# An antibody Fv against a putative quinol monooxygenase

The binder covers a surface where a helical stretch of the target lies beside a set of strands, mixing charged side chains with small hydrophobic patches. The target is a putative quinol monooxygenase from Desulfosediminicola, or possibly one domain of it. All structures and binding outcomes here are model predictions, with no assay behind them.

Target sequence: MNTVYVTATVKAKPGMEKSLARELSAVVPKVRSEKGCLRYDLHISTDDVSTFLFYEIWESKEALEAHAKAPTLTTLQEKIADMIVSGEVRTWSEMNILM

Starting Fv: VH: EVQLQESGPSLVKPSQTLSLTCSVTGDINSNNQWSWIRKFPGNKLEYMGYIIVLDFTIYHPSLKSRISITRDTSKNQYYLQLNSVTTEDTATYYCASQYGQVWGAGTTVTVSS VL: DIVLTQSPATLSVTPGDSVSLSCRASQSVNKYLHWYQQKSHESPRLLIKYASELLSGIPSRFSGSGSGTDFTLSINSVETEDFGMYFCQQDFSTHYTFGGGTKLEIK

Backbone model:
């Protein structure tokens, strides 16, 4: 009922694109196995190969909160801290078609 | 949308290297992954490997010692090399776009003396 | 690696029958399970992505269900153009794998 959609954008420092991609890729199957994870997909910008996006769907706010505290994510954040310029996380809910 | 076409030899001798080309046209920039898949006699499919943006490659473990997937972005071509082939490499070889949405028509390769 | 086991290997039916094809994964793939159709002399065609999402242009008689390790492709009222091979495929992990396939044939 309370499905949460998430976009998490991360921008690599110049020259760190491959290192960042490797670290981000490594967590994908692990996060996909977390309780309440419905989608966890890594994308790279077609306009800018330094910008990455996680597209996420969590079955509940509680599942997302558990993910935020999970060792997989907290370890990732430590590993990439020196590789990134910026990051942004946004949450979304579906919007009905307005026609 | 993209269009894919495989090309290369139809007959290769055992112990030789199989080299195939995937030529891509259309909306290439909407894809960041290109795959090679083969279908054996007996209708079994094998995901051989893929190349993604930044030139990372992922290969099927059983092929890792003899497969190479590369690209030439100036020609919009993706290449498969499979070294030291045996008759067990006889198959129809396909290239496919990201997410498996578009496939080439396939090219049949027979490995025979 | 994740093994996908499809059953039955062959399913013989008459047009108009409704059928279900099974795919079982050796470990959870969440919903990262996709279904392809391959007719004779054609390339594989993606029918369903993420277990249950029907691609545009695929007839509504096709549906998919499942999550984790057990997945089903259903065809409600088989038509003559549906005969051929059906494969499941996972991209949950970086090493993508296919199931062994189910042949749907006329009885």
């Amino acid at each position: 009922m309370n499905t949460v959609y998430v976009t998490a954008t991360v921008k690599a420092k110049p020259g760190m694109e491959k290192s960042l991609a490797r670290e981000l890729s490594a967590v994908v199957p692990k996060v996909r196995s977390e309780k309440g994870c419905l989608r966890y997909d890594l994308h790279i910008s077609t306009d800018d190969v330094s910008t990455f996006l996680f597209y996420e769907i969590w079955e509940s706010k509680e599942a997302l909160e558990a993910h935020a505290k999970a060792p997989t994510l907290t370890t990732l954040q430590e590993k990439i801290a020196d590789m990134i310029v910026s990051g942004e996380v946004r949450t979304w809910s579906e919007m009905n078609i307005l026609m | 949308e993209v269009q894919l076409q495989e090309s290369g030899p139809s007959l290769v001798k055992p112990s030789q290297t199989l080299s195939l080309t995937c030529s891509v046209t259309g909306d290439i920039n909407s894809n960041n992954q290109w795959s090679w898949i083969r279908k054996f006699p007996g209708n079994k499919l094998e995901y051989m490997g893929y190349i993604i943006v930044l030139d990372f490659t992922i290969y099927h473990p059983s092929l890792k010692s003899r497969i190479s997937i590369t690209r030439d972005t100036s020609k919009n071509q993706y290449y498969l090399q499979l070294n030291s082939v045996t008759t067990e490499d006889t198959a129809t070889y396909y290239c496919a776009s990201q997410y498996g949405q578009v496939w080439g028509a396939g090219t049949t390769v027979t490995v025979s003396s | 690696d994740i093994v996908l086991t499809q059953s039955p290997a062959t399913l013989s039916v008459t047009p108009g029958d409704s059928v279900s094809l099974s795919c079982r994964a050796s470990q959870s793939v969440n919903k990262y399970l996709h279904w392809y159709q391959q007719k004779s002399h054609e390339s594989p065609r993606l029918l369903i992505k993420y277990a249950s999402e029907l691609l545009s242009g695929i007839p509504s008689r096709f549906s998919g269900s499942g999550s984790g390790t057990d997945f089903t492709l259903s065809i409600n009222s088989v038509e003559t153009e549906d005969f051929g091979m059906y494969f499941c495929q996972q991209d949950f992990s970086t090493h993508y794998t296919f199931g062994g396939g189910t042949k749907l044939e006329i009885k």

Numbering is sequential along each chain, not by an antibody scheme. Binder residues are marked heavy or light, and all others are the target's. Each trial mutates the baseline, the best design so far, and is compared with it.

## The light-chain loops and the target helix

The first trial combines heavy N32E with light Y50W+F92G. Heavy Asn32 rests on Ile44 and light Tyr50 on Arg39. Light Phe92 lies against Arg32 and Ser33, and its backbone hydrogen-bonds to Arg32. The variant ranks far lower, and the model cannot place it reliably. Losing the phenyl ring may loosen the packing, though any of the mutations could be responsible.

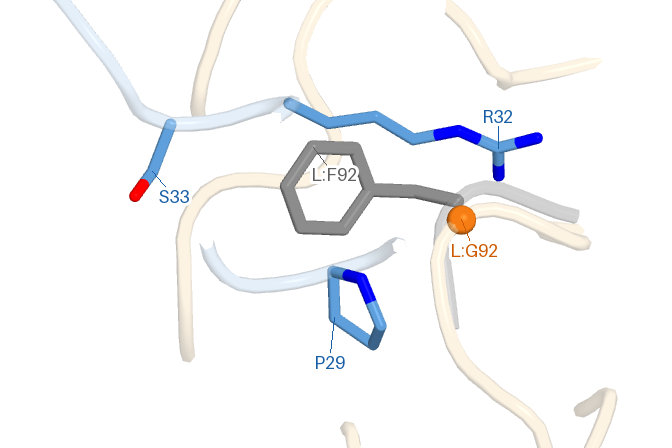
Light F92G near Pro29, Arg32 and Ser33, with old side chains gray, new ones orange and target residues blue. Only one of the repeated predictions is pictured each time, with dashes for its possible hydrogen bonds; only those that persist from model to model count as bonds in the text.

Next comes light N30G+Y32I+D91R. Light Asn30 hydrogen-bonds to the backbone of Arg32 and Cys37, and the backbone of light Asp91 to Arg32. Light Tyr32 bonds to Arg32, Asp41 and the Tyr40 backbone while lying against Arg32, Arg39 and Asp41. This is a much poorer predicted binder, with no dependable pose. Glycine and isoleucine lack hydrogen-bonding side chains, and the new arginine may repel Arg32.

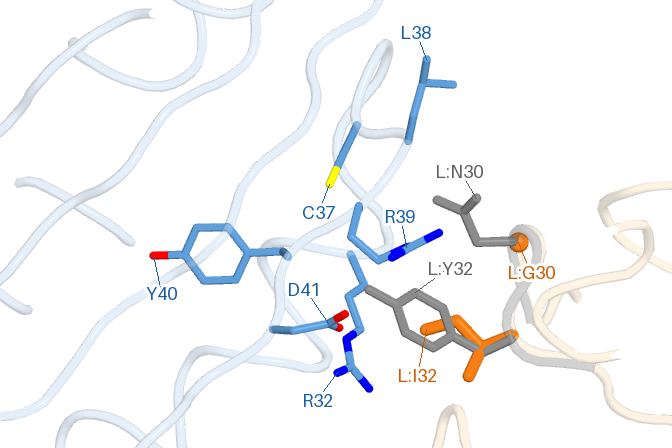
Light Y32I+N30G on the baseline pose, near Arg32, Cys37 and Asp41.

In heavy N31L+F56L with light T94H, only heavy Phe56 starts with steady contacts, against Lys18, Ala21 and Arg22. The design ranks higher, and all three mutations enter the baseline. Heavy Leu56 keeps the same partners, and heavy Leu31 makes no lasting contact. Light His94 now lies against Ser25 and Pro29 and hydrogen-bonds to the Ser25 backbone. That plausibly outweighs the loss of heavy Asn32's contact with Ile44 and heavy Leu54's with Lys18, although its contribution is not isolated.

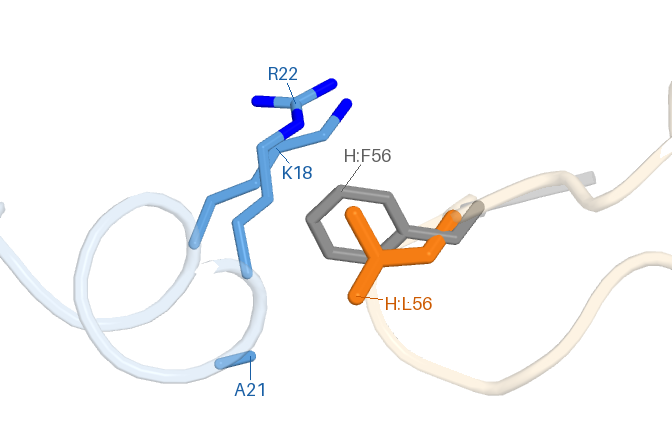
Heavy F56L beside Lys18, Ala21 and Arg22.

## Arg32 and the strands

Light Y32F+Y50S+F92Y alters the tyrosine that bridges Arg32 and Asp41, the ring on Arg39, and the ring on Arg32 and Ser33. It ranks far below the baseline and has no reliable placement. Phenylalanine lacks the hydroxyl that light Tyr32 needs for side-chain hydrogen bonds, and serine offers Arg39 little surface. Either could matter.

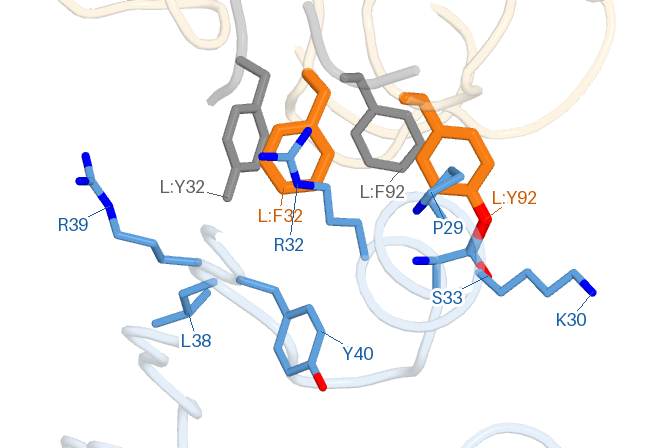
Light Y32F+F92Y near Arg32, Ser33, Arg39 and Tyr40.

Heavy V53L+L54T with light Y32L changes both sides of the site. Heavy Val53 touches Ile44, heavy Leu54 touches Glu17, Ile44 and Val49, and light Tyr32 holds its polar network. The result is a far poorer predicted binder whose position is uncertain. Threonine probably covers the hydrophobic patch less well, while leucine cannot reproduce the tyrosine's hydrogen bonds.

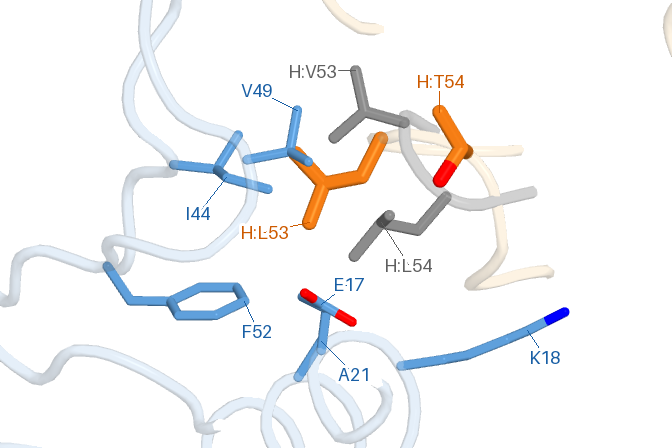
Heavy L54T+V53L on the baseline pose, near Glu17, Ile44 and Val49.

Light Y32R+F92V+S93G replaces the two rings that meet Arg32, along with light Ser93, which grazes Pro29. The design ranks much lower, and no trustworthy complex emerges. Arginine might pair with Asp41, but it would also bring positive charge close to Arg32 and Arg39.

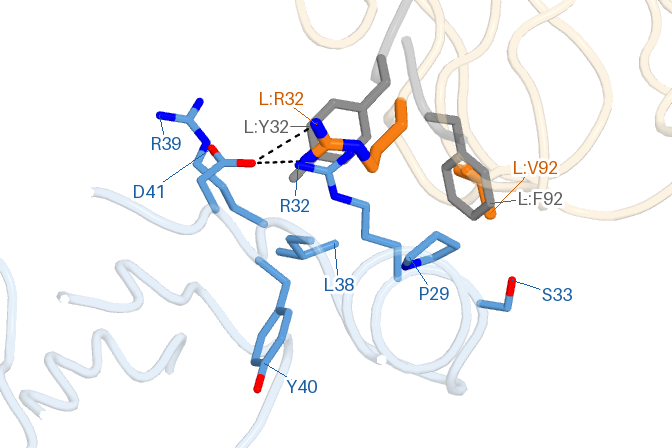
Light Y32R+F92V near Arg32, Ser33, Arg39 and Asp41.

## CDR-H2 and its partners across the site

Heavy L54K+D55K+L56I rewrites a run of CDR-H2. Heavy Leu54 sits on Glu17, Ile44 and Val49, heavy Asp55 brushes Lys18, and heavy Leu56 meets Lys18, Ala21 and Arg22. The variant ranks far lower. Neither lysine finds a steady partner, and heavy Ile56 reaches only Ala21, although light Phe92 gains Pro29. Lysines probably suit neither the hydrophobic patch nor the nearby positive charges of Lys18 and Arg22.

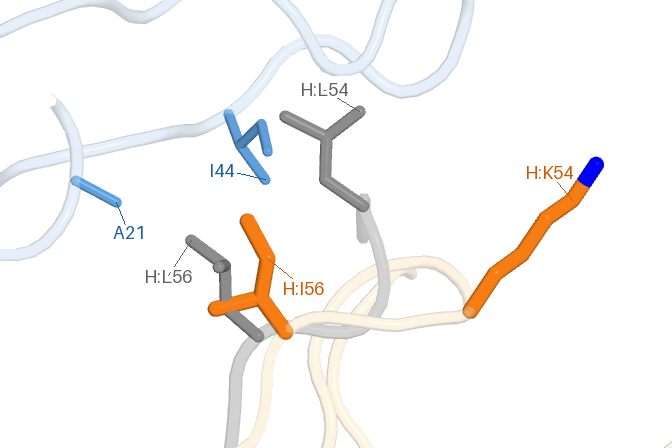
Heavy L54K+L56I near Ala21 and Ile44, with the baseline binder laid onto the variant's pose.

Heavy D55K+L56I with light Y32K leaves heavy Leu54 alone, changing the residues facing Lys18, Ala21 and Arg22 and the tyrosine between Arg32 and Asp41. Predicted binding is much poorer, and the pose is unresolved. Both new lysines would approach basic target residues, so repulsion may contribute.

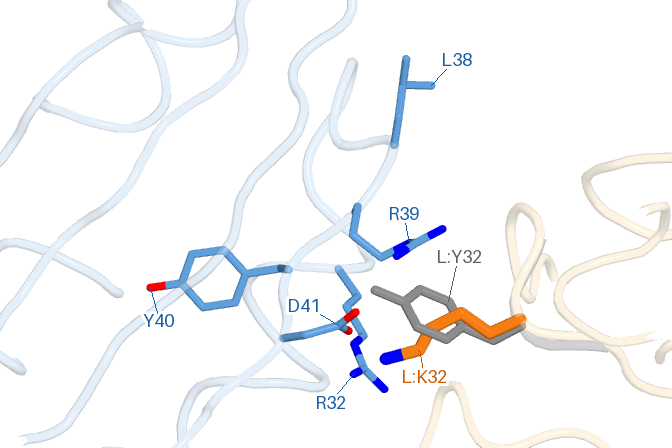
Light Y32K on the baseline pose, among Arg32, Arg39 and Asp41.

Heavy D55F+L56I with light Y32D puts different chemistry at those same contacts. This design ranks far lower too, again without a credible pose. Aspartate could complement the arginines, but it is short and might repel Asp41. With both charges faring badly at light position 32, the missing tyrosine is a plausible common cause, though heavy L56I is also shared.

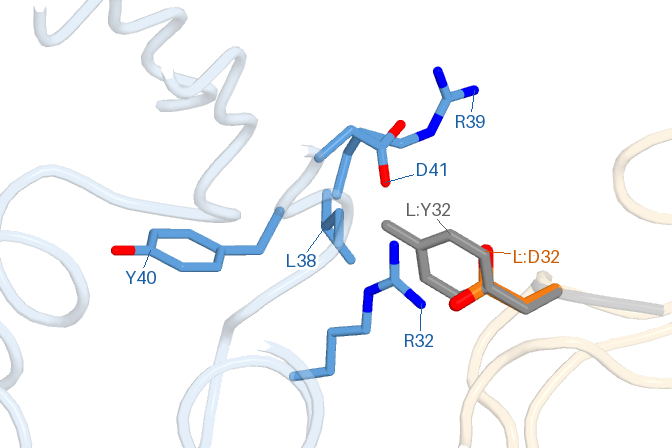
Light Y32D on the baseline pose, among Arg32, Arg39 and Asp41.

## From Arg39 to Pro29

Light Y32S+Y50W+S93R changes both tyrosines that lie on Arg39, plus the serine at the edge of Pro29. It is a far poorer predicted binder, which the model cannot position with confidence. Serine keeps a hydroxyl but probably cannot reach the same partners, and the two larger replacements may crowd the interface.

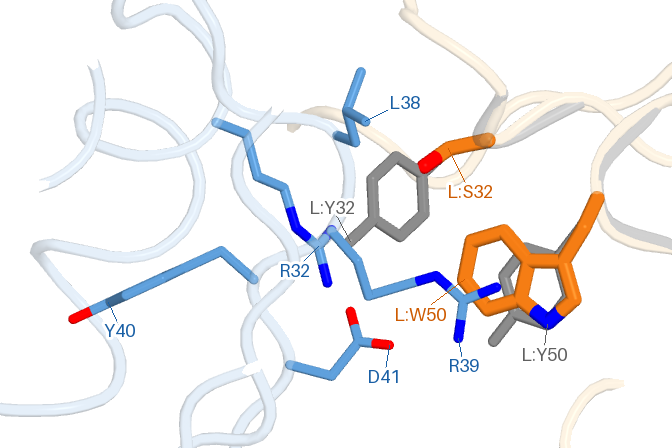
Light Y32S+Y50W on the baseline pose, near Arg32, Arg39 and Asp41.

In light N30Q+F92T+H94M, the outgoing asparagine bonds to the Arg32 and Cys37 backbone, the phenylalanine covers Arg32 and Ser33, and the histidine engages Ser25 and Pro29. The variant falls far down the ranking. Light Gln30 rests on Arg32 and keeps that bond but loses Cys37. Light Thr92 retains only the backbone bond, and light Met94 merely skims Ser25 and Pro29. Light Ser93 settles against Pro29, apparently too little compensation for the lost packing and hydrogen bonds.

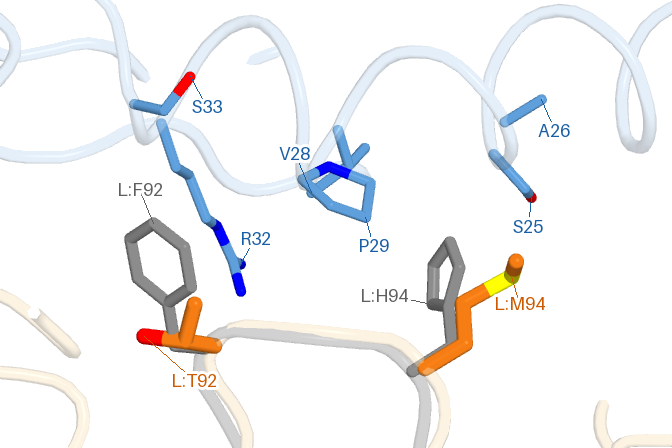
Light H94M+F92T near Ser25, Pro29, Arg32 and Ser33.

Light N30D+Y32K+E53Q touches the bonds to the Arg32 and Cys37 backbone, the tyrosine's network, and light Glu53's salt bridge with Arg39. It ranks much lower, with no settled pose. Aspartate cannot donate hydrogen bonds as asparagine does, and glutamine gives up the charge pairing, so several losses may add to that of the tyrosine.

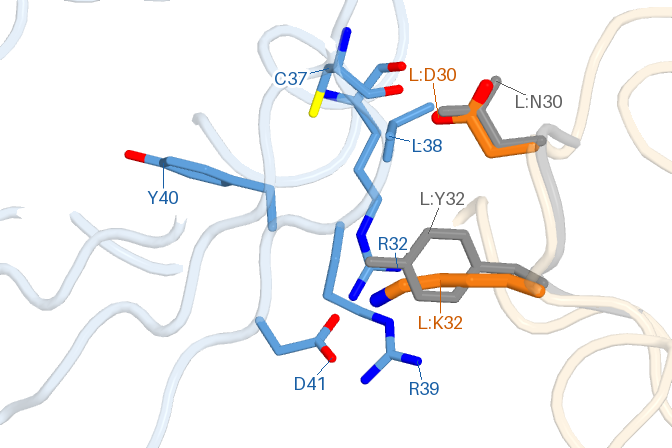
Light Y32K+N30D on the baseline pose, near Arg32, Cys37, Arg39 and Asp41.

## Both chains along the helical face

Heavy L56F with light D91G+F92Y restores the original ring where leucine meets Lys18, Ala21 and Arg22, and changes the two residues whose backbones bond to Arg32. The design is a much poorer predicted binder. Both backbone bonds survive. Light Tyr92 adds bonds to the Arg32 and Ser33 backbone but stops packing against Ser33, while heavy Phe56 trades Lys18 for Ser25. These contacts do not explain so large a drop, though glycine may loosen CDR-L3.

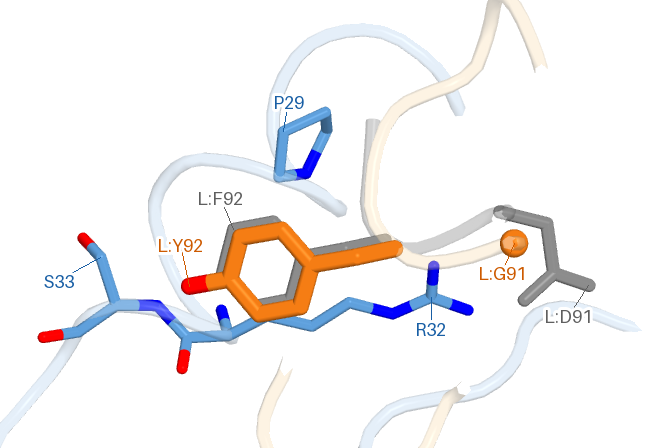
Light F92Y+D91G beside Pro29, Arg32 and Ser33.

Heavy L56M with light N30S+Y32L replaces the leucine on Lys18, Ala21 and Arg22 and both CDR-L1 residues that bond to Arg32. It ranks far lower and cannot be placed reliably. Methionine is a conservative substitute, so the weakened polar network of the light chain seems the likelier cause.

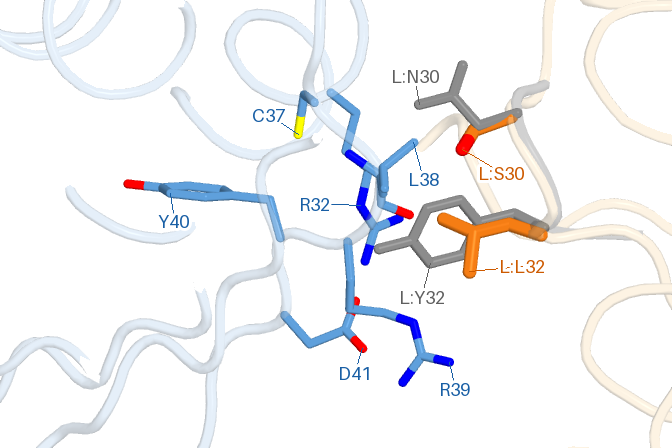
Light Y32L+N30S on the baseline pose, near Arg32, Cys37 and Asp41.

Light N30W+F92T+H94Y revisits the contacts with the Arg32 and Cys37 backbone, with Arg32 and Ser33, and with Ser25 and Pro29. Predicted binding is far poorer, and the geometry remains uncertain. Tryptophan may be too bulky for the asparagine's place, threonine removes a ring, and tyrosine may not match the histidine's bonding geometry.

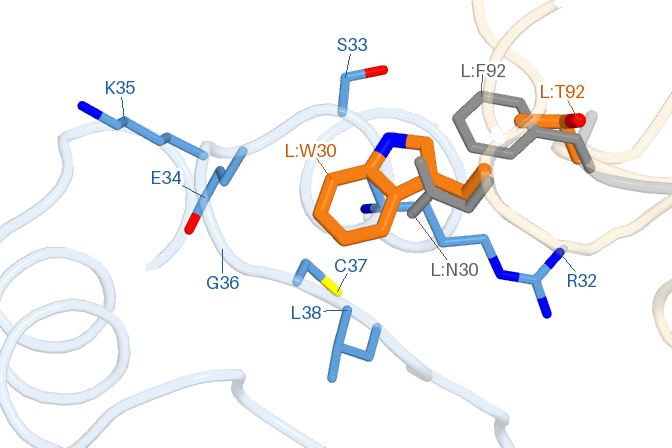
Light N30W+F92T on the baseline pose, near Arg32, Ser33 and Cys37.

Heavy I58Y with light K31S+Y96F changes residues that have no steady contact with the target. The design ranks higher and becomes the baseline. Heavy Tyr58 now hydrogen-bonds to Ser25, while light Ser31 and light Phe96 still have no regular partner. Light Ser93 rests on Pro29, and heavy Leu54 meets Phe52 in place of Val49. The new bond is a likely contributor, and removing a lysine near this basic surface may help, but the effects cannot be separated.

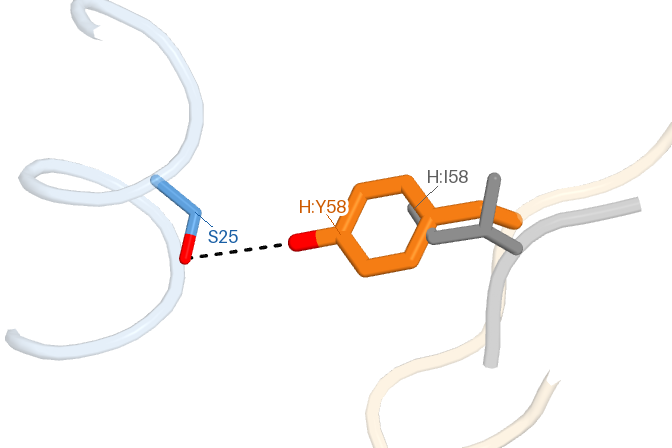
Heavy I58Y beside Ser25.

## The whole interface

The best design carries heavy N31L+F56L+I58Y and light K31S+T94H+Y96F. It ranks higher than the starting Fv, and its predicted interface is confident.

Final Fv: VH: EVQLQESGPSLVKPSQTLSLTCSVTGDINSLNQWSWIRKFPGNKLEYMGYIIVLDLTYYHPSLKSRISITRDTSKNQYYLQLNSVTTEDTATYYCASQYGQVWGAGTTVTVSS VL: DIVLTQSPATLSVTPGDSVSLSCRASQSVNSYLHWYQQKSHESPRLLIKYASELLSGIPSRFSGSGSGTDFTLSINSVETEDFGMYFCQQDFSHHFTFGGGTKLEIK

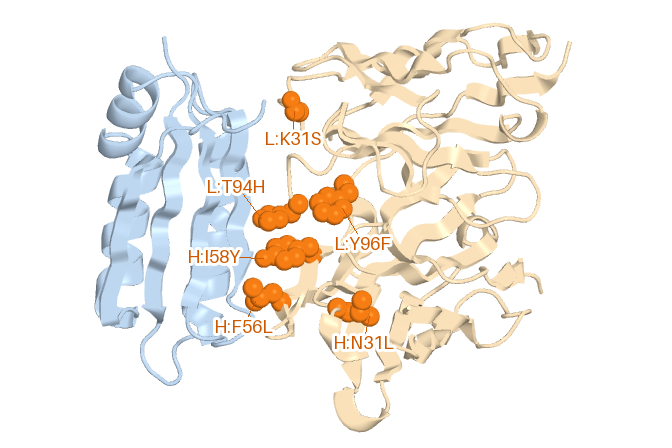
The final complex, with the target pale blue, the binder pale orange and side chains that differ from the start as orange spheres.

The predictions favor an intact light-chain network around Arg32 and the neighboring strands. Light Tyr32 supplies a ring and a hydroxyl, light Asn30 a short amide, light Phe92 a nonpolar ring, and light Asp91 a backbone bond. Light Tyr50 and light Glu53 give Arg39 an aromatic face and a negative charge. Every variant lacking light Tyr32 loses its reliable pose, although that mutation is never made alone.

On the heavy side, the predictions favor aliphatic packing: heavy Val53 and heavy Leu54 at Ile44, and heavy Leu56 along Lys18, Ala21 and Arg22. Both improvements add a hydrogen-bonding ring at Ser25, light His94 and then heavy Tyr58, from positions that previously lacked steady contacts. The predictions argue against adding positive charge near the target's basic residues, shrinking the aromatic contacts, or disturbing the hydrogen bonds around Arg32.